User: The target is biogenesis of lysosome-related organelles complex 1 subunit 7, from Petrosaviidae.

Target sequence: MDDGDIPATSRASSEPSASGGGGVDGAEGPAGGHEGWDALARAIASTLGAVMREFDSRAEGTARSQNELYLSLDRLTGELDILLEDAPLPFIMQYAAKISTLCKRVSALNLLLKSIQRRIDNMDQMLSTGLPTGIA

Starting minibinder: SLKKVIKEFKKVIKQTDKSQKNYSKAEKKLKKALKKSKDDDDDEDEEIIELLDNISEQMNEFQDEAEEIYDEL

Folding the sequences together gives this model.
Amino acid sequence: MDDGDIPATSRASSEPSASGGGGVDGAEGPAGGHEGWDALARAIASTLGAVMREFDSRAEGTARSQNELYLSLDRLTGELDILLEDAPLPFIMQYAAKISTLCKRVSALNLLLKSIQRRIDNMDQMLSTGLPTGIA
Amino acid sequence: SLKKVIKEFKKVIKQTDKSQKNYSKAEKKLKKALKKSKDDDDDEDEEIIELLDNISEQMNEFQDEAEEIYDEL
Repeated sequence: MDDGDIPATSRASSEPSASGGGGVDGAEGPAGGHEGWDALARAIASTLGAVMREFDSRAEGTARSQNELYLSLDRLTGELDILLEDAPLPFIMQYAAKISTLCKRVSALNLLLKSIQRRIDNMDQMLSTGLPTGIA
Repeated sequence: SLKKVIKEFKKVIKQTDKSQKNYSKAEKKLKKALKKSKDDDDDEDEEIIELLDNISEQMNEFQDEAEEIYDEL
């Protein structure tokens, strides 16, 4: 009586059940030692989703503030035009060039923020549709 | 007048500081969450971290340049 092989039944963790019909084998509440790991994994996914949504909200607020910066810099250019009538031209041209550079940098920052928001949205969508099969 | 220009530049500096603080708070939380998550999207996590660092560095450079212009006025 030595062919009593212990079947390794914990290997059937493949997800692609065509109809899912046989997946409800009383594993609905495994109160064993396994529930701690599932709860931890859920907490991590929930926390990551909440942090990504907070980032999106703050990034949008930052983009709005940077658009306000752009408008303020444009107004500064207009104020320098007024000063041109009263001040030496090289003085005005120096600050106008610096302001134009700041406008370009704000535009570049807004583009980078949009790129990050797009990548965060992708991660959030993946978390919402479920985890990819990566359970080792 | 020059006083108007100086006042407007003070607004620019204040708005930049607000944007930096708002972004920095979100960046720190996201970096922590990415480290806890680990896993499948390691390449995407690294790209996001690089973008976060790039924006932070450019905001610091913008703040420094704006403060230099303000000090000259």

Expert: Every structure and outcome here is a model's prediction, not an experimental result.

User: Does the binder gain or lose affinity with V5S and E47D?

Expert: It loses a great deal of predicted affinity, and no reliable complex emerges. Binder Val5 originally rests on target Leu76, and binder Glu47 forms a salt bridge with target Arg119. Serine offers less hydrophobic surface and aspartate less reach, so either could be responsible. The starting design remains the current lead.

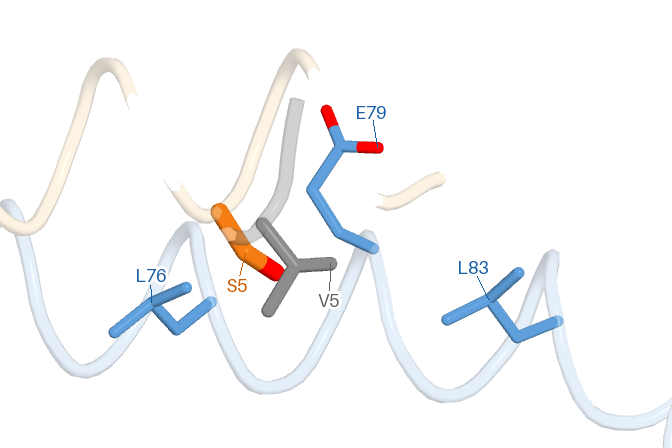
V5S overlaid on the earlier pose, with the old side chain gray, the new one orange, and target Leu76, Glu79 and Leu83 blue. Throughout, dashed lines are the polar contacts of just the one model drawn; only those that persist from model to model count as bonds in the text.

User: After S19T and E65R, does the binder attach better?

Expert: No, it is predicted to attach far less well, with no dependable placement. Binder Ser19 only grazes the target, but Glu65 lies against target Leu102 and pairs with target Arg105. Reversing that charge probably creates repulsion, though the threonine may also contribute.

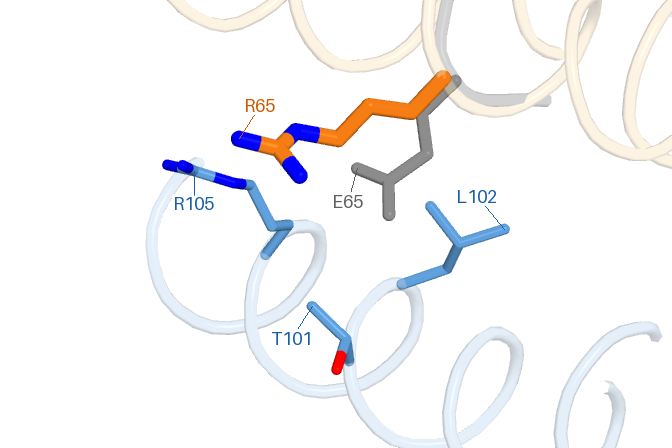
E65R beside target Thr101, Leu102 and Arg105.

User: What verdict would you give Q58E with M59Q?

Expert: Favourable; predicted binding rises sharply, and this mutant becomes the current lead. Both positions keep their contact with target Leu109, and binder Glu58 adds a salt bridge to target Arg105. Elsewhere, binder Val5 and Val12 pick up target Leu80 and Ser72, and binder Ser19 hydrogen-bonds to target Gln66. The new charge pair is a plausible cause, but neither mutation appears alone.

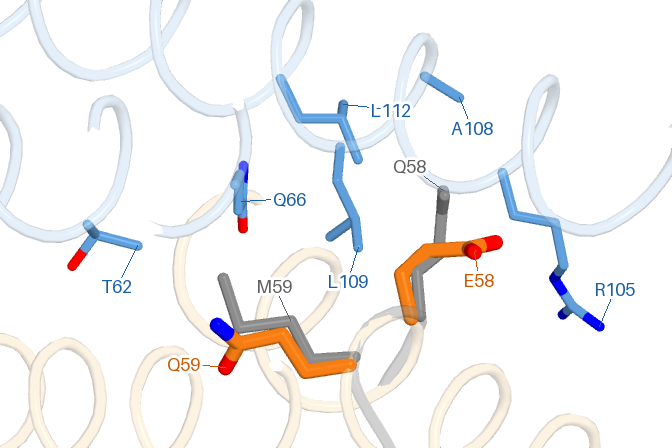
Q58E and M59Q with target Gln66, Arg105, Leu109 and Leu112.

User: Tell me whether S1I with Q15W gains or loses affinity.

Expert: It loses heavily in the prediction. Binder Ile1 gains packing against target Leu83, and binder Trp15 covers target Ser65 and Glu68 as well as Leu69. However, binder Val5 and Val12 give up their newly gained contacts, so the added bulk may unsettle the first helix.

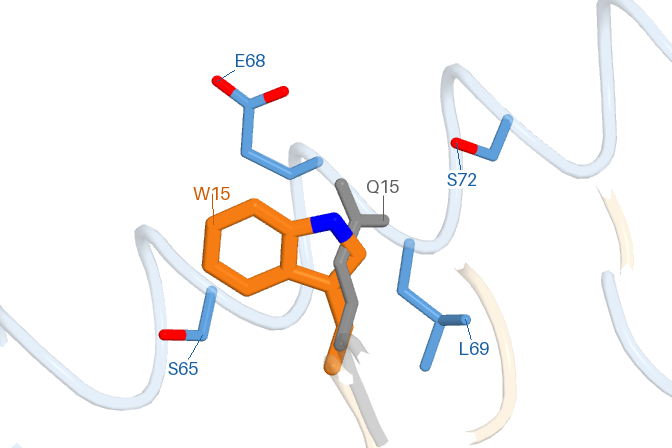
Q15W among target Ser65, Glu68, Leu69 and Ser72.

User: Does the binder attach better with L30E and L34N?

Expert: No, modelled attachment is far weaker, and the bound arrangement becomes uncertain. In the current lead, Leu30 nestles against target Val51, Phe55 and Ile120, and binder Leu34 against target Leu48 and Met123. Burying charged or polar groups in this oily patch probably strips them of water without supplying new partners.

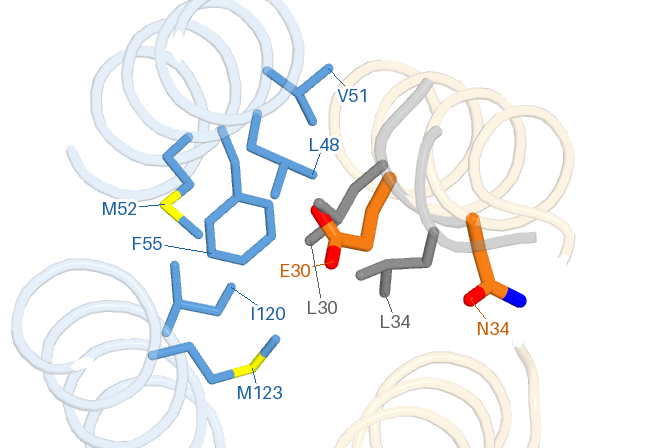
L30E and L34N with target Leu48, Val51, Phe55, Ile120 and Met123.

User: What is the verdict on Q15A and A26G?

Expert: Favourable; computed binding goes up, and both mutations join the current lead. These first-helix positions actually touch less: binder Ala15 only brushes target Leu69, and binder Gly26 largely surrenders the packing against target Phe55 and Arg58. The contacts do not explain the gain.

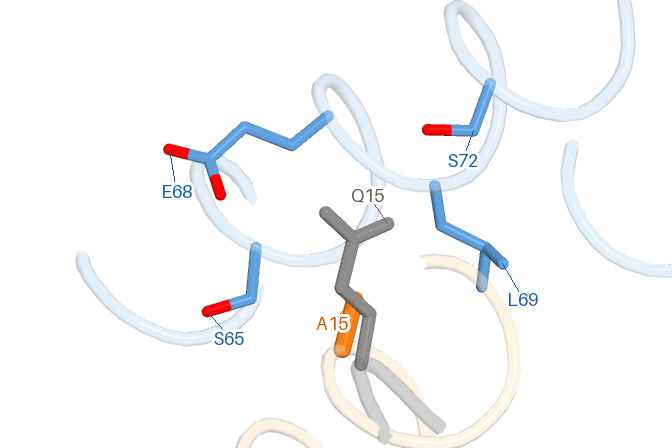
Q15A facing target Ser65, Glu68, Leu69 and Ser72.

User: Is affinity gained or lost with F9H and K18R?

Expert: Much predicted affinity is lost, and the binder cannot be placed reliably. Its Phe9 normally sits among target Leu76, Tyr95, Ile99 and Leu102, whereas its Lys18 has no steady partner. The more polar histidine in that hydrophobic cluster is the likelier cause.

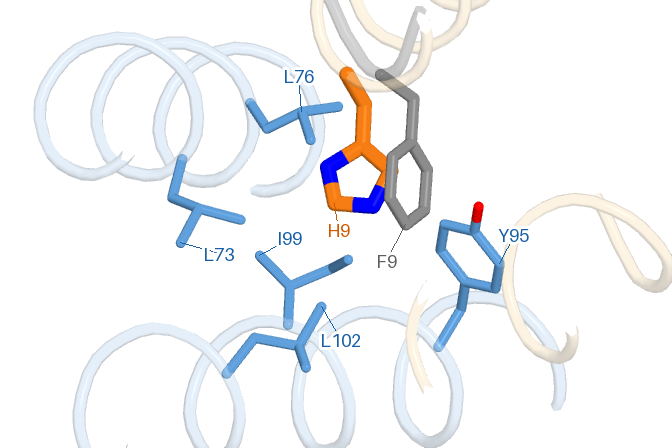
F9H overlaid on the earlier pose, near target Leu76, Tyr95, Ile99 and Leu102.

User: Do L34Y and E44A make it attach better?

Expert: No, it is expected to attach much less well. Binder Tyr34 still meets target Leu48 and Met123, but binder Ala44 cannot keep the glutamate's salt bridge to target Arg119. Nearby, binder Ile48 loses target Ile120. The missing charge, the larger ring or both may be to blame.

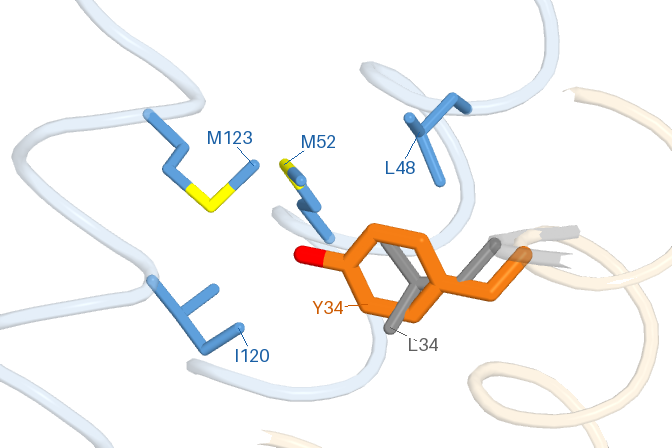
L34Y with target Leu48, Met52, Ile120 and Met123.

User: How would you judge K18F with A66D?

Expert: Unfavourable; predicted binding falls steeply, leaving no trustworthy complex. Binder Lys18 has no lasting contact to lose, and binder Ala66 only skims target Leu102. Aspartate would put charge beside that leucine and also favours helices less than alanine, which may explain the drop, though K18F could contribute.

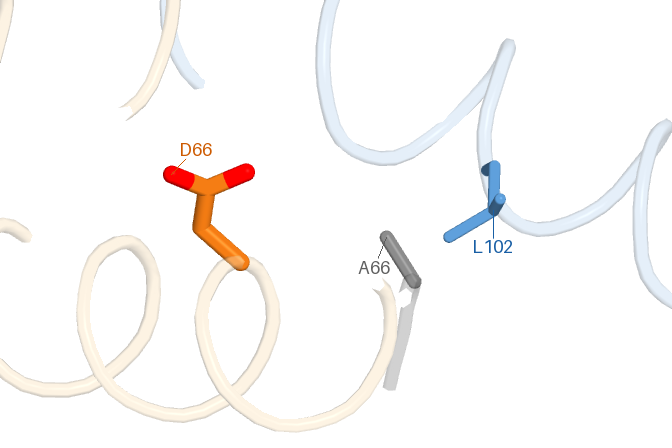
A66D overlaid on the earlier pose, beside target Leu102.

User: Does the S37D and I48V mutant gain or lose affinity?

Expert: Neither; predicted affinity is about unchanged, and the current lead stays. Binder Asp37 makes fuller contact with target Ile44 and Leu48 than serine does. The shorter binder Val48 keeps target Ile116 and Arg119 but loses Ile120 and Met123. The effects may cancel, or both may be small.

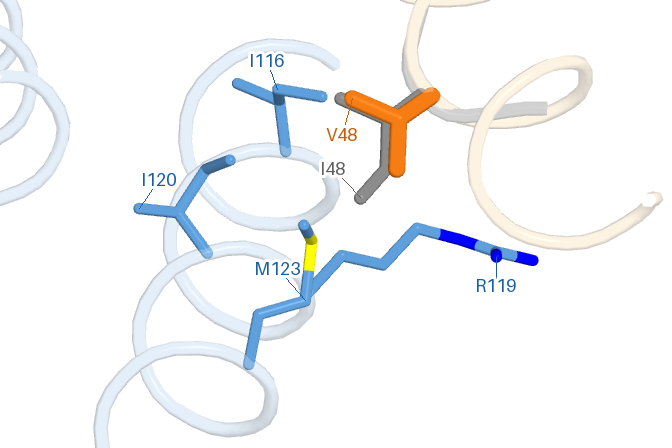
I48V facing target Ile116, Arg119, Ile120 and Met123.

User: Is attachment better after S1P and E27N?

Expert: No, it is far worse in the prediction. Binder positions 1 and 27 touch the target only lightly before and after, near its Leu83 and Phe55 respectively. Binder Phe9 loses target Tyr95 and binder Ile48 loses target Ile120, but these shifts do not clearly explain so large a decline.

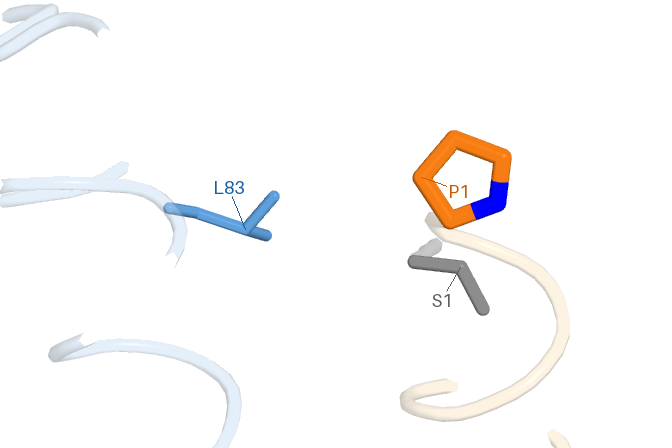
S1P near target Leu83.

User: What verdict goes to A15Q with L51E?

Expert: Neutral; modelled binding is flat, so neither is kept. The restored binder Gln15 hydrogen-bonds to target Ser65 and Glu68. Binder Glu51 retains the leucine's contact with target Ile116 and adds a salt bridge to target Arg119. Since restoring glutamine has no evident cost, the earlier gain may owe more to A26G, although L51E clouds that comparison.

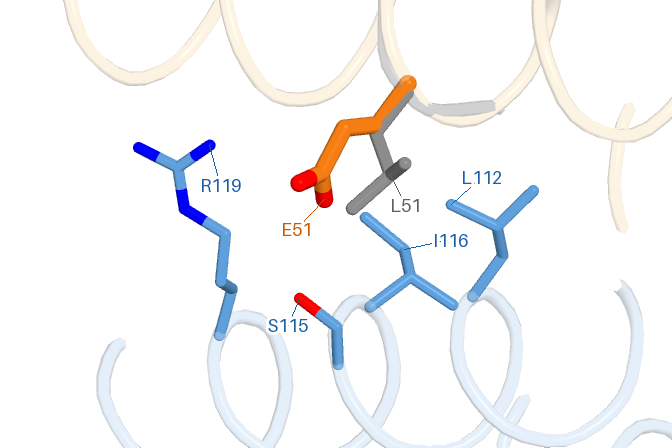
L51E with target Leu112, Ser115, Ile116 and Arg119.

User: Do A33Q and F62L raise or lower affinity?

Expert: Neither; computed affinity stays about level. Binder Gln33 extends beyond alanine's partner, target Val51, to Thr47 and Leu48. Binder Leu62 gives up target Leu69 and Leu102 but gains Val106, while binder Thr16 picks up target Leu69. The packing seems to redistribute without a net benefit.

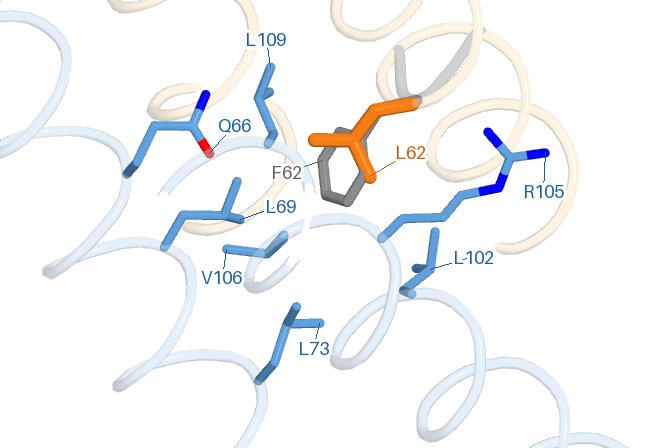
F62L among target Leu69, Leu102, Arg105 and Val106.

User: Does it attach better when F62L is paired with S19A?

Expert: No, predicted attachment is about as before. Binder Ala19 loses the hydrogen bond to target Gln66, and binder Leu62 lies against target Leu102 and Val106. That bond appears dispensable, and the two Leu62 mutants suggest that an aromatic ring is optional there. Neither replaces the current lead.

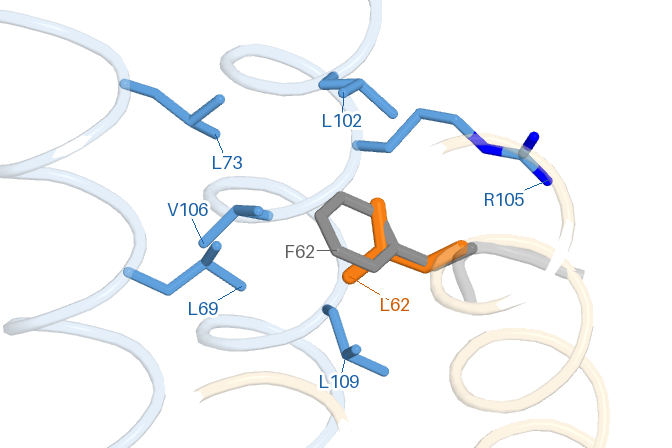
F62L with target Leu69, Leu73, Leu102 and Val106.

User: What is your verdict on F9M and S37Y?

Expert: Favourable; predicted binding goes up, making this the current lead. Binder Tyr37 settles against target Ile44, which serine only grazes. Binder Met9 touches target Leu76, Tyr95, Ile99 and Leu102 more lightly than phenylalanine but, unlike histidine, keeps the site nonpolar. Either the tyrosine's broader surface or the methionine's flexibility could help.

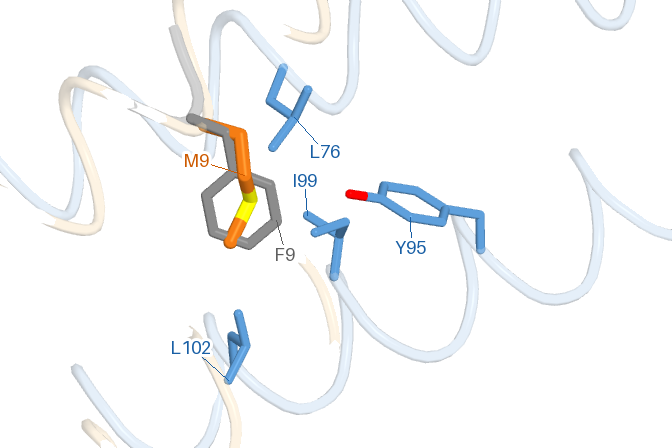
F9M among target Leu76, Tyr95, Ile99 and Leu102.

User: Tell me whether L51E with I69L gains or loses affinity.

Expert: Neither; expected affinity is essentially unchanged. Binder Glu51 trades the leucine's packing against target Leu112 for a hydrogen bond to target Ser115 and a salt bridge to target Arg119, perhaps an even exchange. Binder Leu69 preserves isoleucine's contacts with target Tyr95, Lys98 and Leu102. The current lead stands.

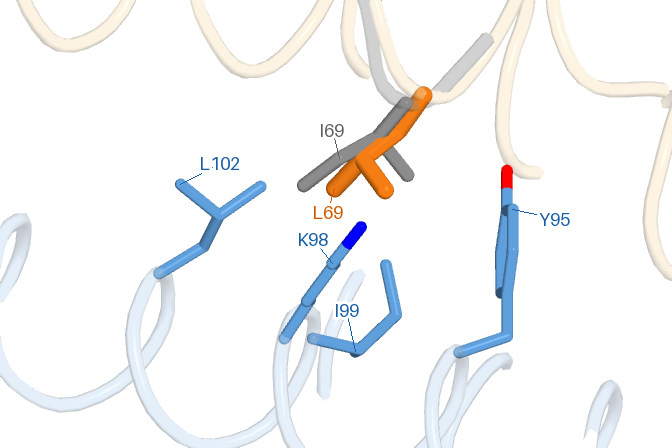
I69L beside target Tyr95, Lys98, Ile99 and Leu102.

User: After N22E and E61A, does the binder attach better?

Expert: No, about as before in the model, so neither is adopted. Binder Glu22 loses asparagine's hydrogen bonds to target Arg58 and Thr62, while resting against target Arg58 and Gly61. Binder Ala61 drops a salt bridge to target Arg105, which may be spare because binder Glu58 and Glu65 remain.

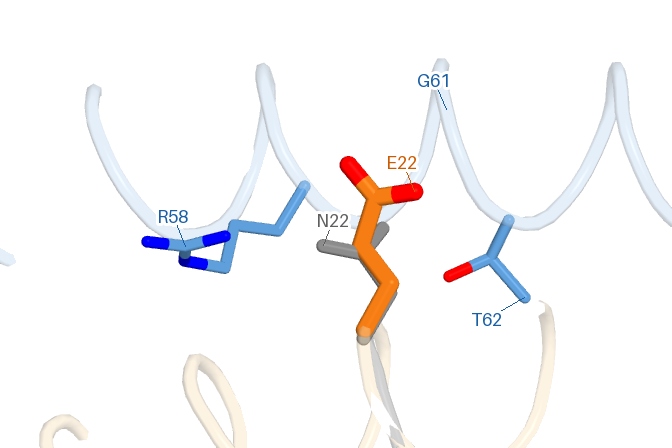
N22E near target Arg58, Gly61 and Thr62.

User: How do you rate D39L with E65P?

Expert: Unfavourable; computed binding drops a long way. Binder Leu39, in the connecting loop, gains contacts with target Leu48 and Met123. Binder Pro65, however, loses the salt bridge to target Arg105 and most contact with target Leu102. Proline also lacks the backbone hydrogen-bond donor a helix needs, so it probably outweighs any benefit from the loop.

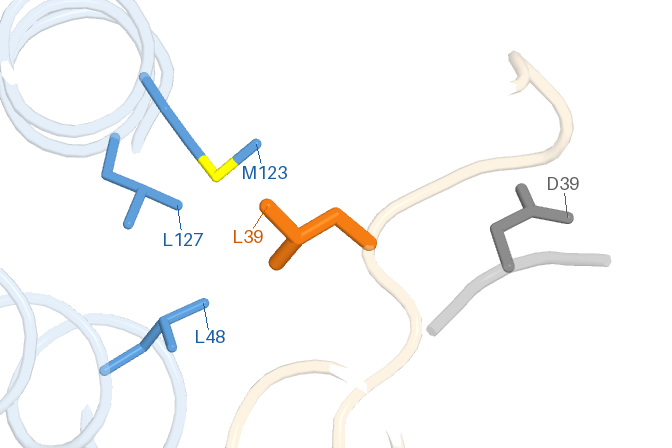
D39L with the old binder overlaid on the new pose, near target Leu48, Met123 and Leu127.

User: Does the N22D and E65T mutant gain or lose affinity?

Expert: Neither; predicted affinity is about the same. Binder Asp22 loses the hydrogen bonds to target Arg58 and Thr62, and binder Thr65 replaces the salt bridge to target Arg105 with a hydrogen bond. Position 65 apparently can do without negative charge, which suggests that arginine and proline bring problems of their own.

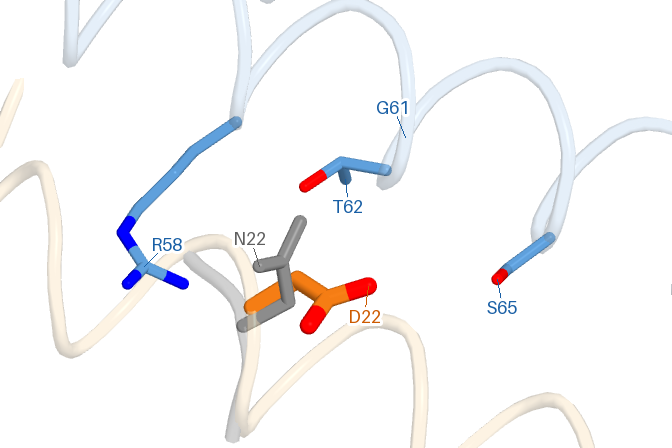
N22D with target Arg58, Gly61, Thr62 and Ser65.

User: Which design is best overall, and what does this target want from a binder?

Expert: The best carries F9M, Q15A, A26G, S37Y, Q58E and M59Q. It has a confidently modelled interface and is predicted to bind far better than the starting design.

Its sequence: SLKKVIKEMKKVIKATDKSQKNYSKGEKKLKKALKKYKDDDDDEDEEIIELLDNISEEQNEFQDEAEEIYDEL

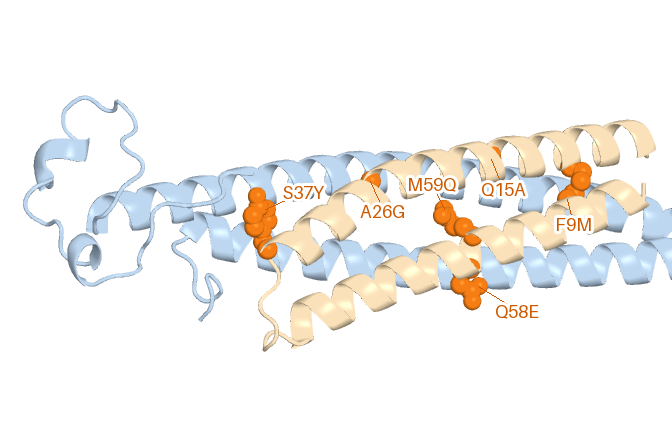
The final complex, with the target pale blue, the binder pale orange and side chains that differ from the start as orange spheres.

The predictions favour two intact helices with a long hydrophobic face. On the first, binder Val5 and Val12 cover the stretch from target Leu69 to Leu80, while binder Tyr23, Leu30 and Tyr37 run along target Phe55, Val51 and Ile44. On the second, binder Ile48, Leu52 and Ile55 gather around target Ile116, and binder Phe62 and Ile69 flank target Leu102. Within the binder, position 9 suits methionine or phenylalanine, leucine is tolerated at 62 and 69, and small residues fit at 15 and 26.

Alongside that face, the predictions favour acids opposite the target's arginines: binder Glu44 and Glu47 for target Arg119, and binder Glu58, Glu61 and Glu65 for target Arg105. Not every bridge is needed, and binder positions 19, 22 and 51 also accept some variation.

Because the mutations come in pairs, individual effects remain inferences. The predictions argue against polar residues at binder positions 5, 9, 30 and 34, bulky rings at 15 and 34, arginine or proline at 65, and aspartate at 66. They also favour keeping binder Ser1 and Lys18, since every mutant that alters either fares much worse.